Shaping a nanobody against ClpS

The target is the ATP-dependent Clp protease adaptor protein ClpS from Marinilabiliaceae: MVAFSKKWKKDELDKSTGKQKMLILHNDSVNSFDYVIKTLCEVCDHDTIQAEQCAFLTHFKGQCEIAVGEVADLVPLKNKLLNKNLIVSIH

The starting binder is a nanobody: QLQLVESGGGLVQAGGSLRLSCTASGSVYLMGWFRQGPGKEREFVAYINADTGNTYYADSVKGRFTISRDNAKNTLYLQMNSLKSEDTAVYYCAAAPRDDVGEGVWGKGTRVTVSS

Structure prediction before any mutation:
């Protein structure tokens, strides 16, 4: 979780932190490993190893970061994943 | 009902090696190791895809640990080399079958103690 109550300088945030958010996949009891892996590859452009890692970590640790980017880039991914019955959030 | 049994833990000197085993009672698809050190949260160590052989390692163990699998014995291995005191933990096997939609399965753990 990257929740900041602190204010930081715009110059140090210009590309990497001030505009960057994380798309988080959360565990569920509905979707199989194969479905999650396939969906991450199709929607998030994961290669197979990245998708497998995310699916494994989500299942056993409860959640996994699956993408990082600006909100404008993450919202379309989030909506596609929600439409495919995955539980996701932007932080 | 899938069951996982770990073995191979013990006391070892820093710089030494140890091999952990995890035998599964049924069909598995993704398997891996987690560990929990004293007062710490359980952390990922490594996984392997039983079908493809794809592997992935946490940065803290990359180059020192090797995960592998014997399909005939339905057994997962973790070869741990160049052990450090920071590797002291209870190591847990975790696995799920291909069509698992519920919770995965955890072993009971095997303790590894690395003495300096």
């Amino acid at each position: 979780m990257v929740a900041f109550s602190k204010k930081w300088k715009k110059d140090e945030l210009d590309k990497s932190t001030g505009k960057q958010k994380m798309l988080i996949l959360h565990n569920d009891s509905v979707n199989s490993f194969d479905y999650v892996i396939k969906t991450l590859c199709e929607v998030c452009d994961h290669d197979t190893i990245q998708a497998e890692q995310c699916a494994f970590l989500t299942h056993f640790k409860g959640q996994c970061e699956i993408a990082v980017g600006e909100v404008a880039d993450l919202v379309p991914l989030k909506n596609k994943l929600l439409n495919k019955n995955l539980i996701v959030s932007i932080h | 009902q899938l069951q996982l049994v770990e073995s191979g833990g013990g006391l070892v000197q820093a710089g030494g090696s140890l091999r952990l085993s995890c035998t599964a009672s049924g069909s598995v698809y993704l398997m891996g190791w987690f560990r929990q050190g004293p007062g710490k949260e359980r952390e990922f160590v490594a996984y392997i895809n039983a079908d493809t052989g794809n592997t992935y390692y946490a940065d803290s163990v990359k180059g020192r640990f090797t995960i592998s699998r014997d399909n005939a014995k339905n057994t997962l291995y973790l070869q741990m080399n160049s052990l450090k005191s920071e590797d002291t933990a209870v190591y847990y096997c975790a696995a799920a079958p291909r069509d698992d939609v519920g919770e995965g399965v955890w072993g009971k753990g095997t303790r590894v103690t690395v003495s300096s």

The site is largely helical. Target residues F33, F56 and F60 offer aromatic surface, flanked by acidic D34 and E52, polar Q53 and H59, and a loop from N27 to S32. Numbering is sequential along each chain and follows no antibody scheme.

All structures and binding effects here are computed, and none is measured. Each variant is made from, and compared with, the best design so far, called the parent.

1. Problem: Binder G32 and V105 only graze target F56 and F60, respectively. Where does G32Y+V105W land relative to the parent? Solution: Below it in predicted binding, so the parent stays. The variant has no reliable modelled pose. Two large rings may crowd the aromatic surface, though neither can be blamed alone.

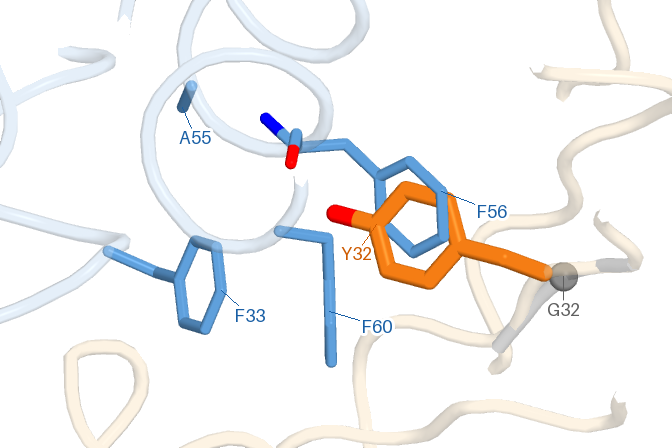
G32Y laid onto the parent's pose, with the old residue gray, the new one orange and target F33, A55, F56 and F60 blue. Only one of the repeated predictions is pictured each time, with dashes for its possible hydrogen bonds; only those that persist from model to model count as bonds in the text.

2. Problem: Binder M31 lightly brushes target F56, as P97 does target F33. Does M31E+P97G help or harm binding? Solution: It is predicted to help, and becomes the parent. Both new residues remain marginal to the interface, and binder V101 loses contact with target S32. The contacts do not explain the gain, although glycine may let the loop relax.

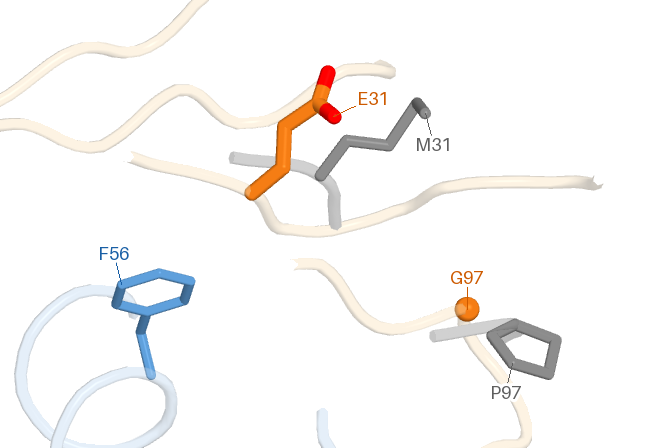
M31E+P97G, shown with target F56.

3. Problem: The backbone of binder G102 hydrogen-bonds to target N27, while E103 scarcely reaches target H59. Would G102Y+E103N hurt how the binder sticks? Solution: No, little effect is predicted, and the parent stays. Y102 lies against target N27, D28 and H59, and N103 skims F33 and H59. The added packing may offset losing the hydrogen bond and binder V101's contact with target S29.

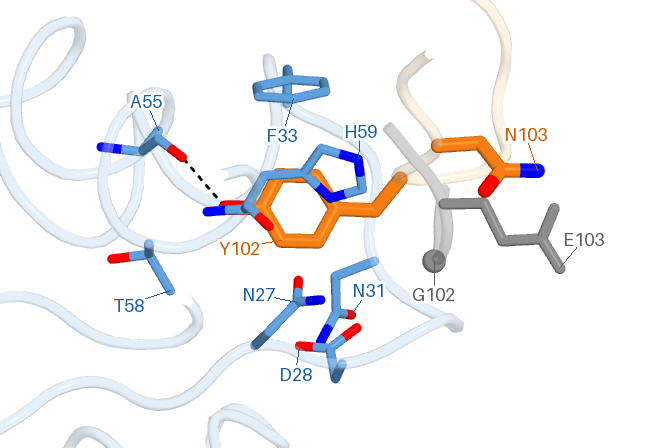
G102Y+E103N near target N27, D28, F33 and H59, with the parent laid onto the new pose.

4. Problem: Binder G32 grazes target F56, and V101 rests on target S29. Does G32R+V101I give the target a stronger partner than the parent? Solution: No, a far weaker one is predicted, and it is dropped. No dependable pose emerges. Arginine, like tyrosine earlier, may be too large for position 32, but V101I could also contribute.

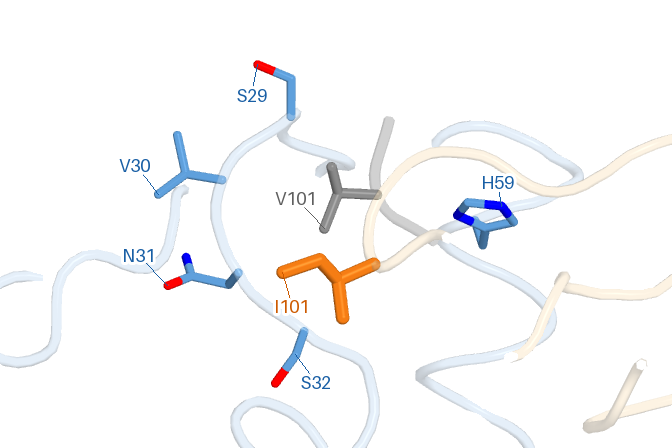
V101I laid onto the parent's pose, beside target S29, V30, N31 and S32.

5. Problem: Binder Y47 hydrogen-bonds to target E52 and the I49 backbone, and lies against E52, Q53 and F56. Binder V101 meets target S29. Where does Y47H+V101N land relative to the parent? Solution: Below it in predicted binding, so it is set aside. Its placement is uncertain. The shorter histidine probably cannot reach both of tyrosine's hydrogen-bond partners, though this pair does not isolate that effect.

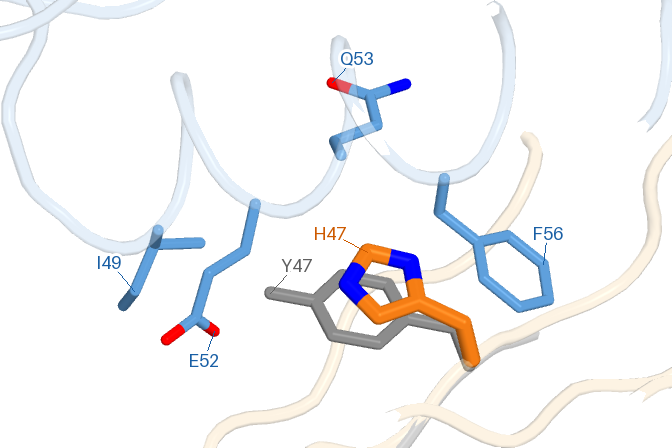
Y47H among target I49, E52, Q53 and F56.

6. Problem: Binder A96 nestles against target F33 and F60, and the G104 backbone hydrogen-bonds to target H59. Would A96D+G104V hurt binding? Solution: Yes, it is predicted to hurt badly, and the parent stays. No trustworthy pose is found. Burying a charge against aromatic rings is probably costly, and valine may distort a backbone shape that glycine allows.

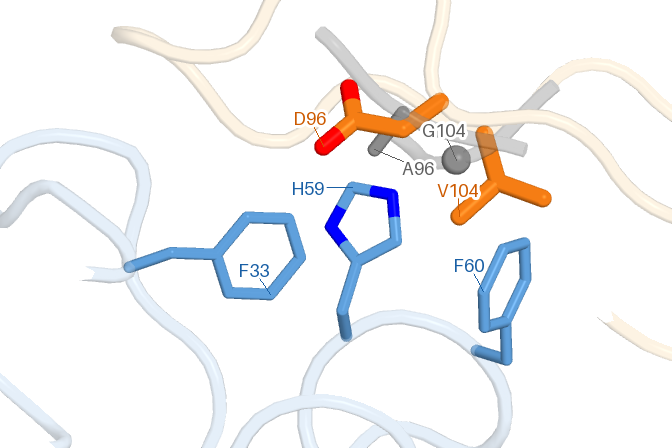
A96D+G104V with target F33, H59 and F60.

7. Problem: Binder Y47 spans target I49, E52, Q53 and F56. Does Y47H alone help or harm? Solution: It harms predicted binding and is not kept. H47 still contacts Q53 and F56 and gains a hydrogen bond to Q53, but loses those to I49 and E52, along with packing against E52. Tyrosine's reach and hydroxyl therefore appear to matter.

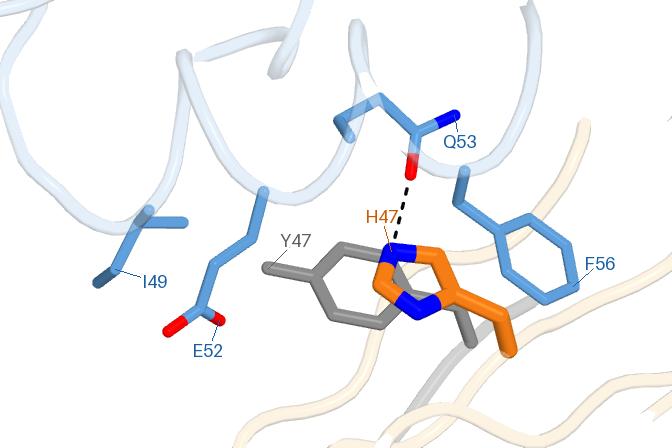
Y47H beside target I49, E52, Q53 and F56.

8. Problem: Binder N49 touches and hydrogen-bonds to target E52, while the G104 backbone bonds to target H59. Does N49F+G104N make a stronger partner? Solution: No, a much weaker one is expected, so the parent stays. The pose is unresolved. Phenylalanine's side chain cannot hydrogen-bond to E52, and position 104 again loses its glycine; either could be responsible.

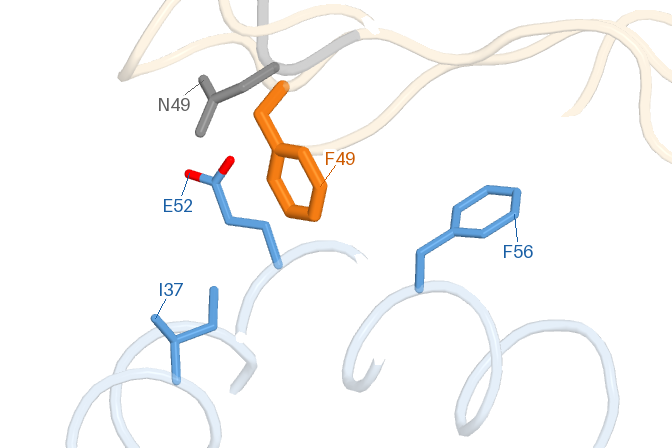
N49F with target I37, E52 and F56.

9. Problem: Binder E31 makes only glancing contact with target F56, and A94 sits against target F60. Where does E31R+A94K land relative to the parent? Solution: Far below it in the prediction, and it is discarded. No convincing pose appears. A long, charged lysine probably fits poorly where a methyl group meets F60, and the charge reversal at 31 may add to the cost.

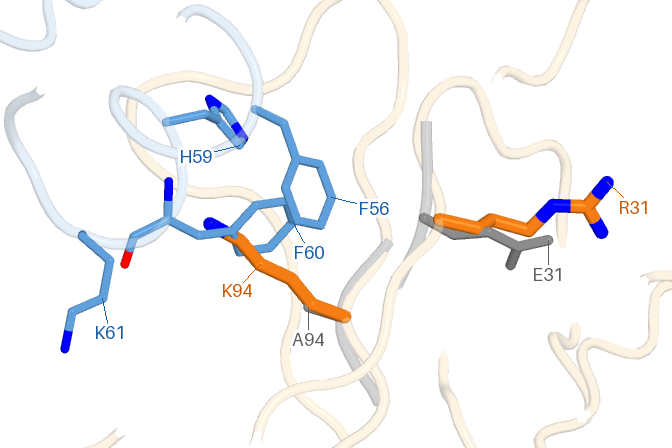
E31R+A94K laid onto the parent's pose, near target F56, H59, F60 and K61.

10. Problem: Binder R98 forms a salt bridge with target D34, and the G104 backbone bonds to target H59. Does R98K+G104T help or harm? Solution: It greatly harms predicted binding, and the parent stays. The binder cannot be placed reliably. Lysine preserves the charge, so suspicion falls on losing G104, although that position is never changed alone.

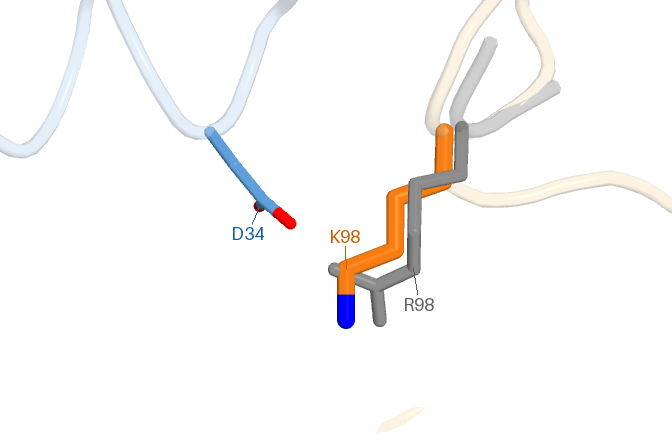
R98K with target D34.

11. Problem: Binder Y56 leans on target I49 and Q53, while G97 hardly meets target F33. Would Y56D+G97K hurt binding? Solution: No, it is predicted to help greatly, and becomes the parent. D56 retains both contacts, and K97 remains peripheral. Binder F44 gains target Q53, while Y29 stops packing against target D34 and Y47 loses its bond to target I49. Aspartate may suit the target's lysine-rich N-terminal stretch, but these contacts do not account for so large a gain, and neither replacement earns sole credit.

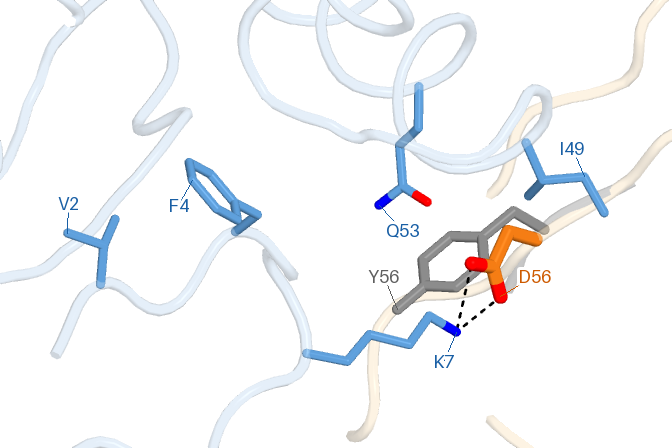
Y56D with target V2, F4, K7, I49 and Q53.

12. Problem: Binder L30 lies against target F33 and F56, and R98 both packs and forms a salt bridge with target D34. Does L30A+R98V give the target a stronger partner? Solution: No, a far weaker one is predicted, and it is dropped. A30 still meets both rings, but V98 only skims target S32, F33 and D34. Binder Y29 loses its hydrogen bond to D34 and Y47 its contact with target Q53, while V101 gains target N31. Leaving D34 without its polar partners probably hurts, as may shrinking residue 30.

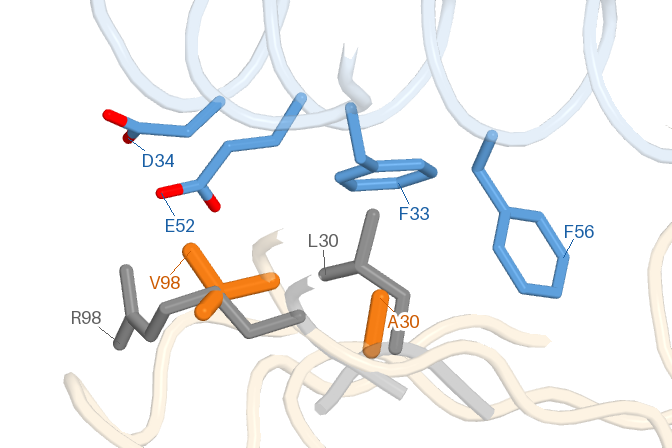
L30A+R98V with target F33, D34, E52 and F56.

13. Problem: Binder E31 brushes target F56, and A94 abuts target F60. Where does E31V+A94I land relative to the parent? Solution: Far below it in predicted binding, so the parent stays. V31 makes no lasting contact, while I94 reaches both F56 and F60. Binder F34 loses target L57, and hydrogen bonds from binder R42 and N54 to target K61 and E52 disappear. Extra bulk at 94 may wedge the surfaces apart, which would also fit the lysine variant.

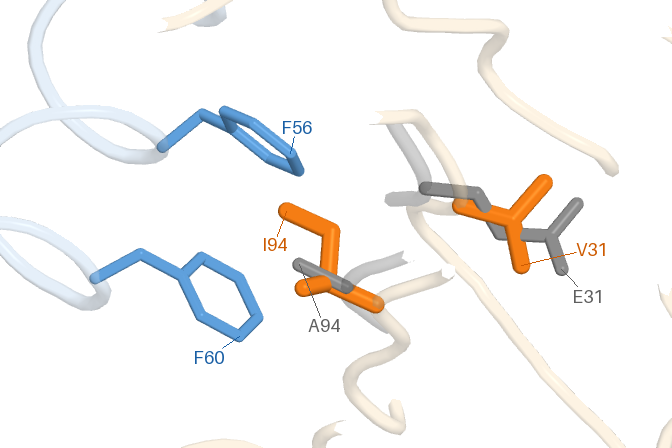
E31V+A94I with target F56 and F60.

14. Problem: Binder L30 contacts target F33 and F56, and G32 just reaches F56. Does L30I+G32L help or harm? Solution: It is predicted to harm binding severely, and is not kept. No clear pose results. Every variant that enlarges G32 has fared worse, suggesting little room there, though isoleucine's branching at 30 could also interfere.

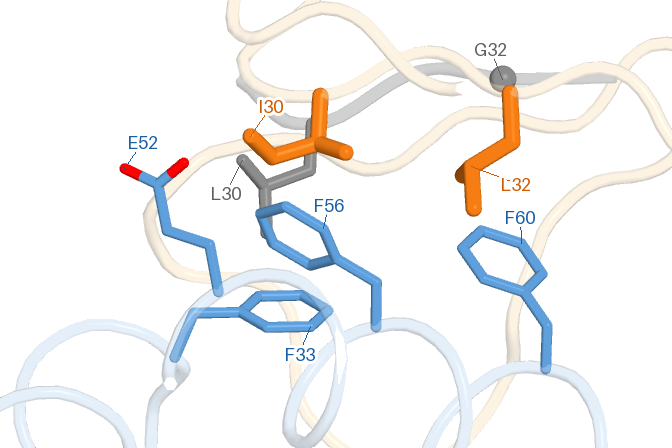
L30I+G32L with target F33, E52, F56 and F60.

15. Problem: Binder D56 touches target I49 and Q53, and V101 touches target S29. Would D56Y+V101I hurt how the binder sticks? Solution: Yes, a large loss is predicted, and the parent stays. Y56 keeps only Q53, while I101 meets target S29 and V30. Binder Y47 regains its bond to target I49, but F44 loses target Q53 and N54 its bond to target E52. This supports a preference for aspartate at 56, although V101I is now common to two large losses.

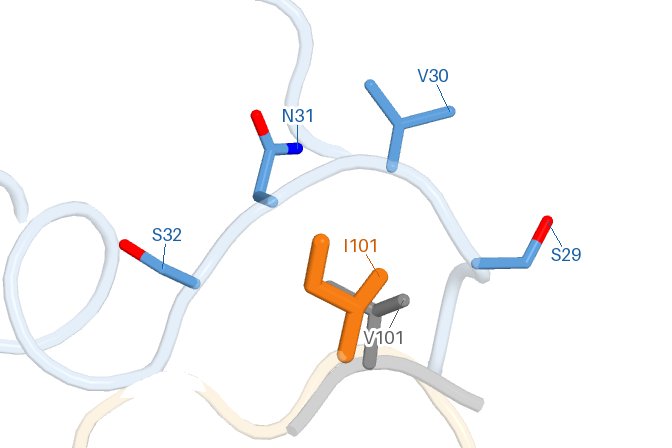
V101I beside target S29, V30, N31 and S32.

16. Problem: Binder L30 rests against target F33 and F56. Does L30M give the target a stronger partner than the parent? Solution: Yes, a stronger one is predicted, and it is kept. M30 holds both rings and also reaches target E52. Binder Y29 regains packing against target D34, while D56 loses target Q53. Methionine's longer, unbranched chain probably follows this surface more closely.

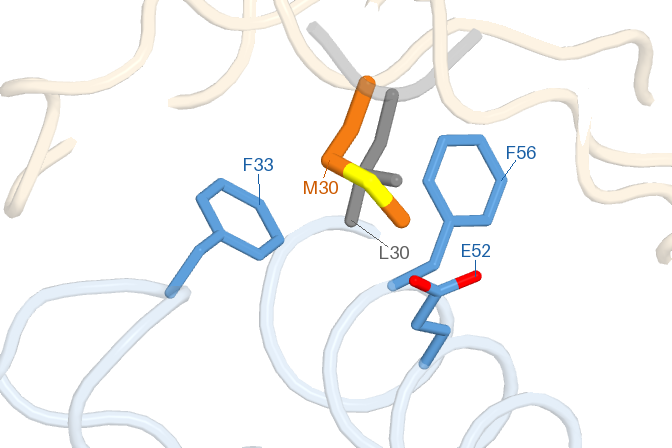
L30M with target F33, E52 and F56.

The best design overall carries L30M+M31E+Y56D+P97K and is predicted to bind far better than the start, with a confidently modelled interface: QLQLVESGGGLVQAGGSLRLSCTASGSVYMEGWFRQGPGKEREFVAYINADTGNTDYADSVKGRFTISRDNAKNTLYLQMNSLKSEDTAVYYCAAAKRDDVGEGVWGKGTRVTVSS

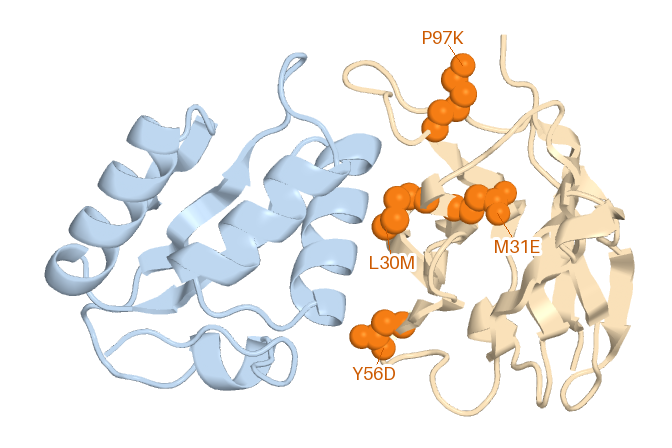
The final complex, with the target pale blue, the binder pale orange and side chains that differ from the start as orange spheres.

The predictions favor a binder that covers target F33, F56 and F60 with closely fitting nonpolar groups. Binder Y29, F34, F44, Y47 and W106 supply rings, A94 and A96 supply small methyl groups, and flexible methionine is preferred to leucine at 30.

Around that core, they favor polar partners for the target's charges. Binder Y29 and R98 engage target D34, while Y47, N49 and N54 hydrogen-bond to target E52. In the final model, acidic binder D56 and D59 form salt bridges with target K6 and K9, respectively, and the backbones of binder G102 and G104 bond to target H59.

The predictions disfavor shortening binder Y47 to histidine. They also argue against enlarging G32, A94 or G104, placing a charge at 96, or removing the partners of target D34 and E52, although these cautions rest on paired replacements.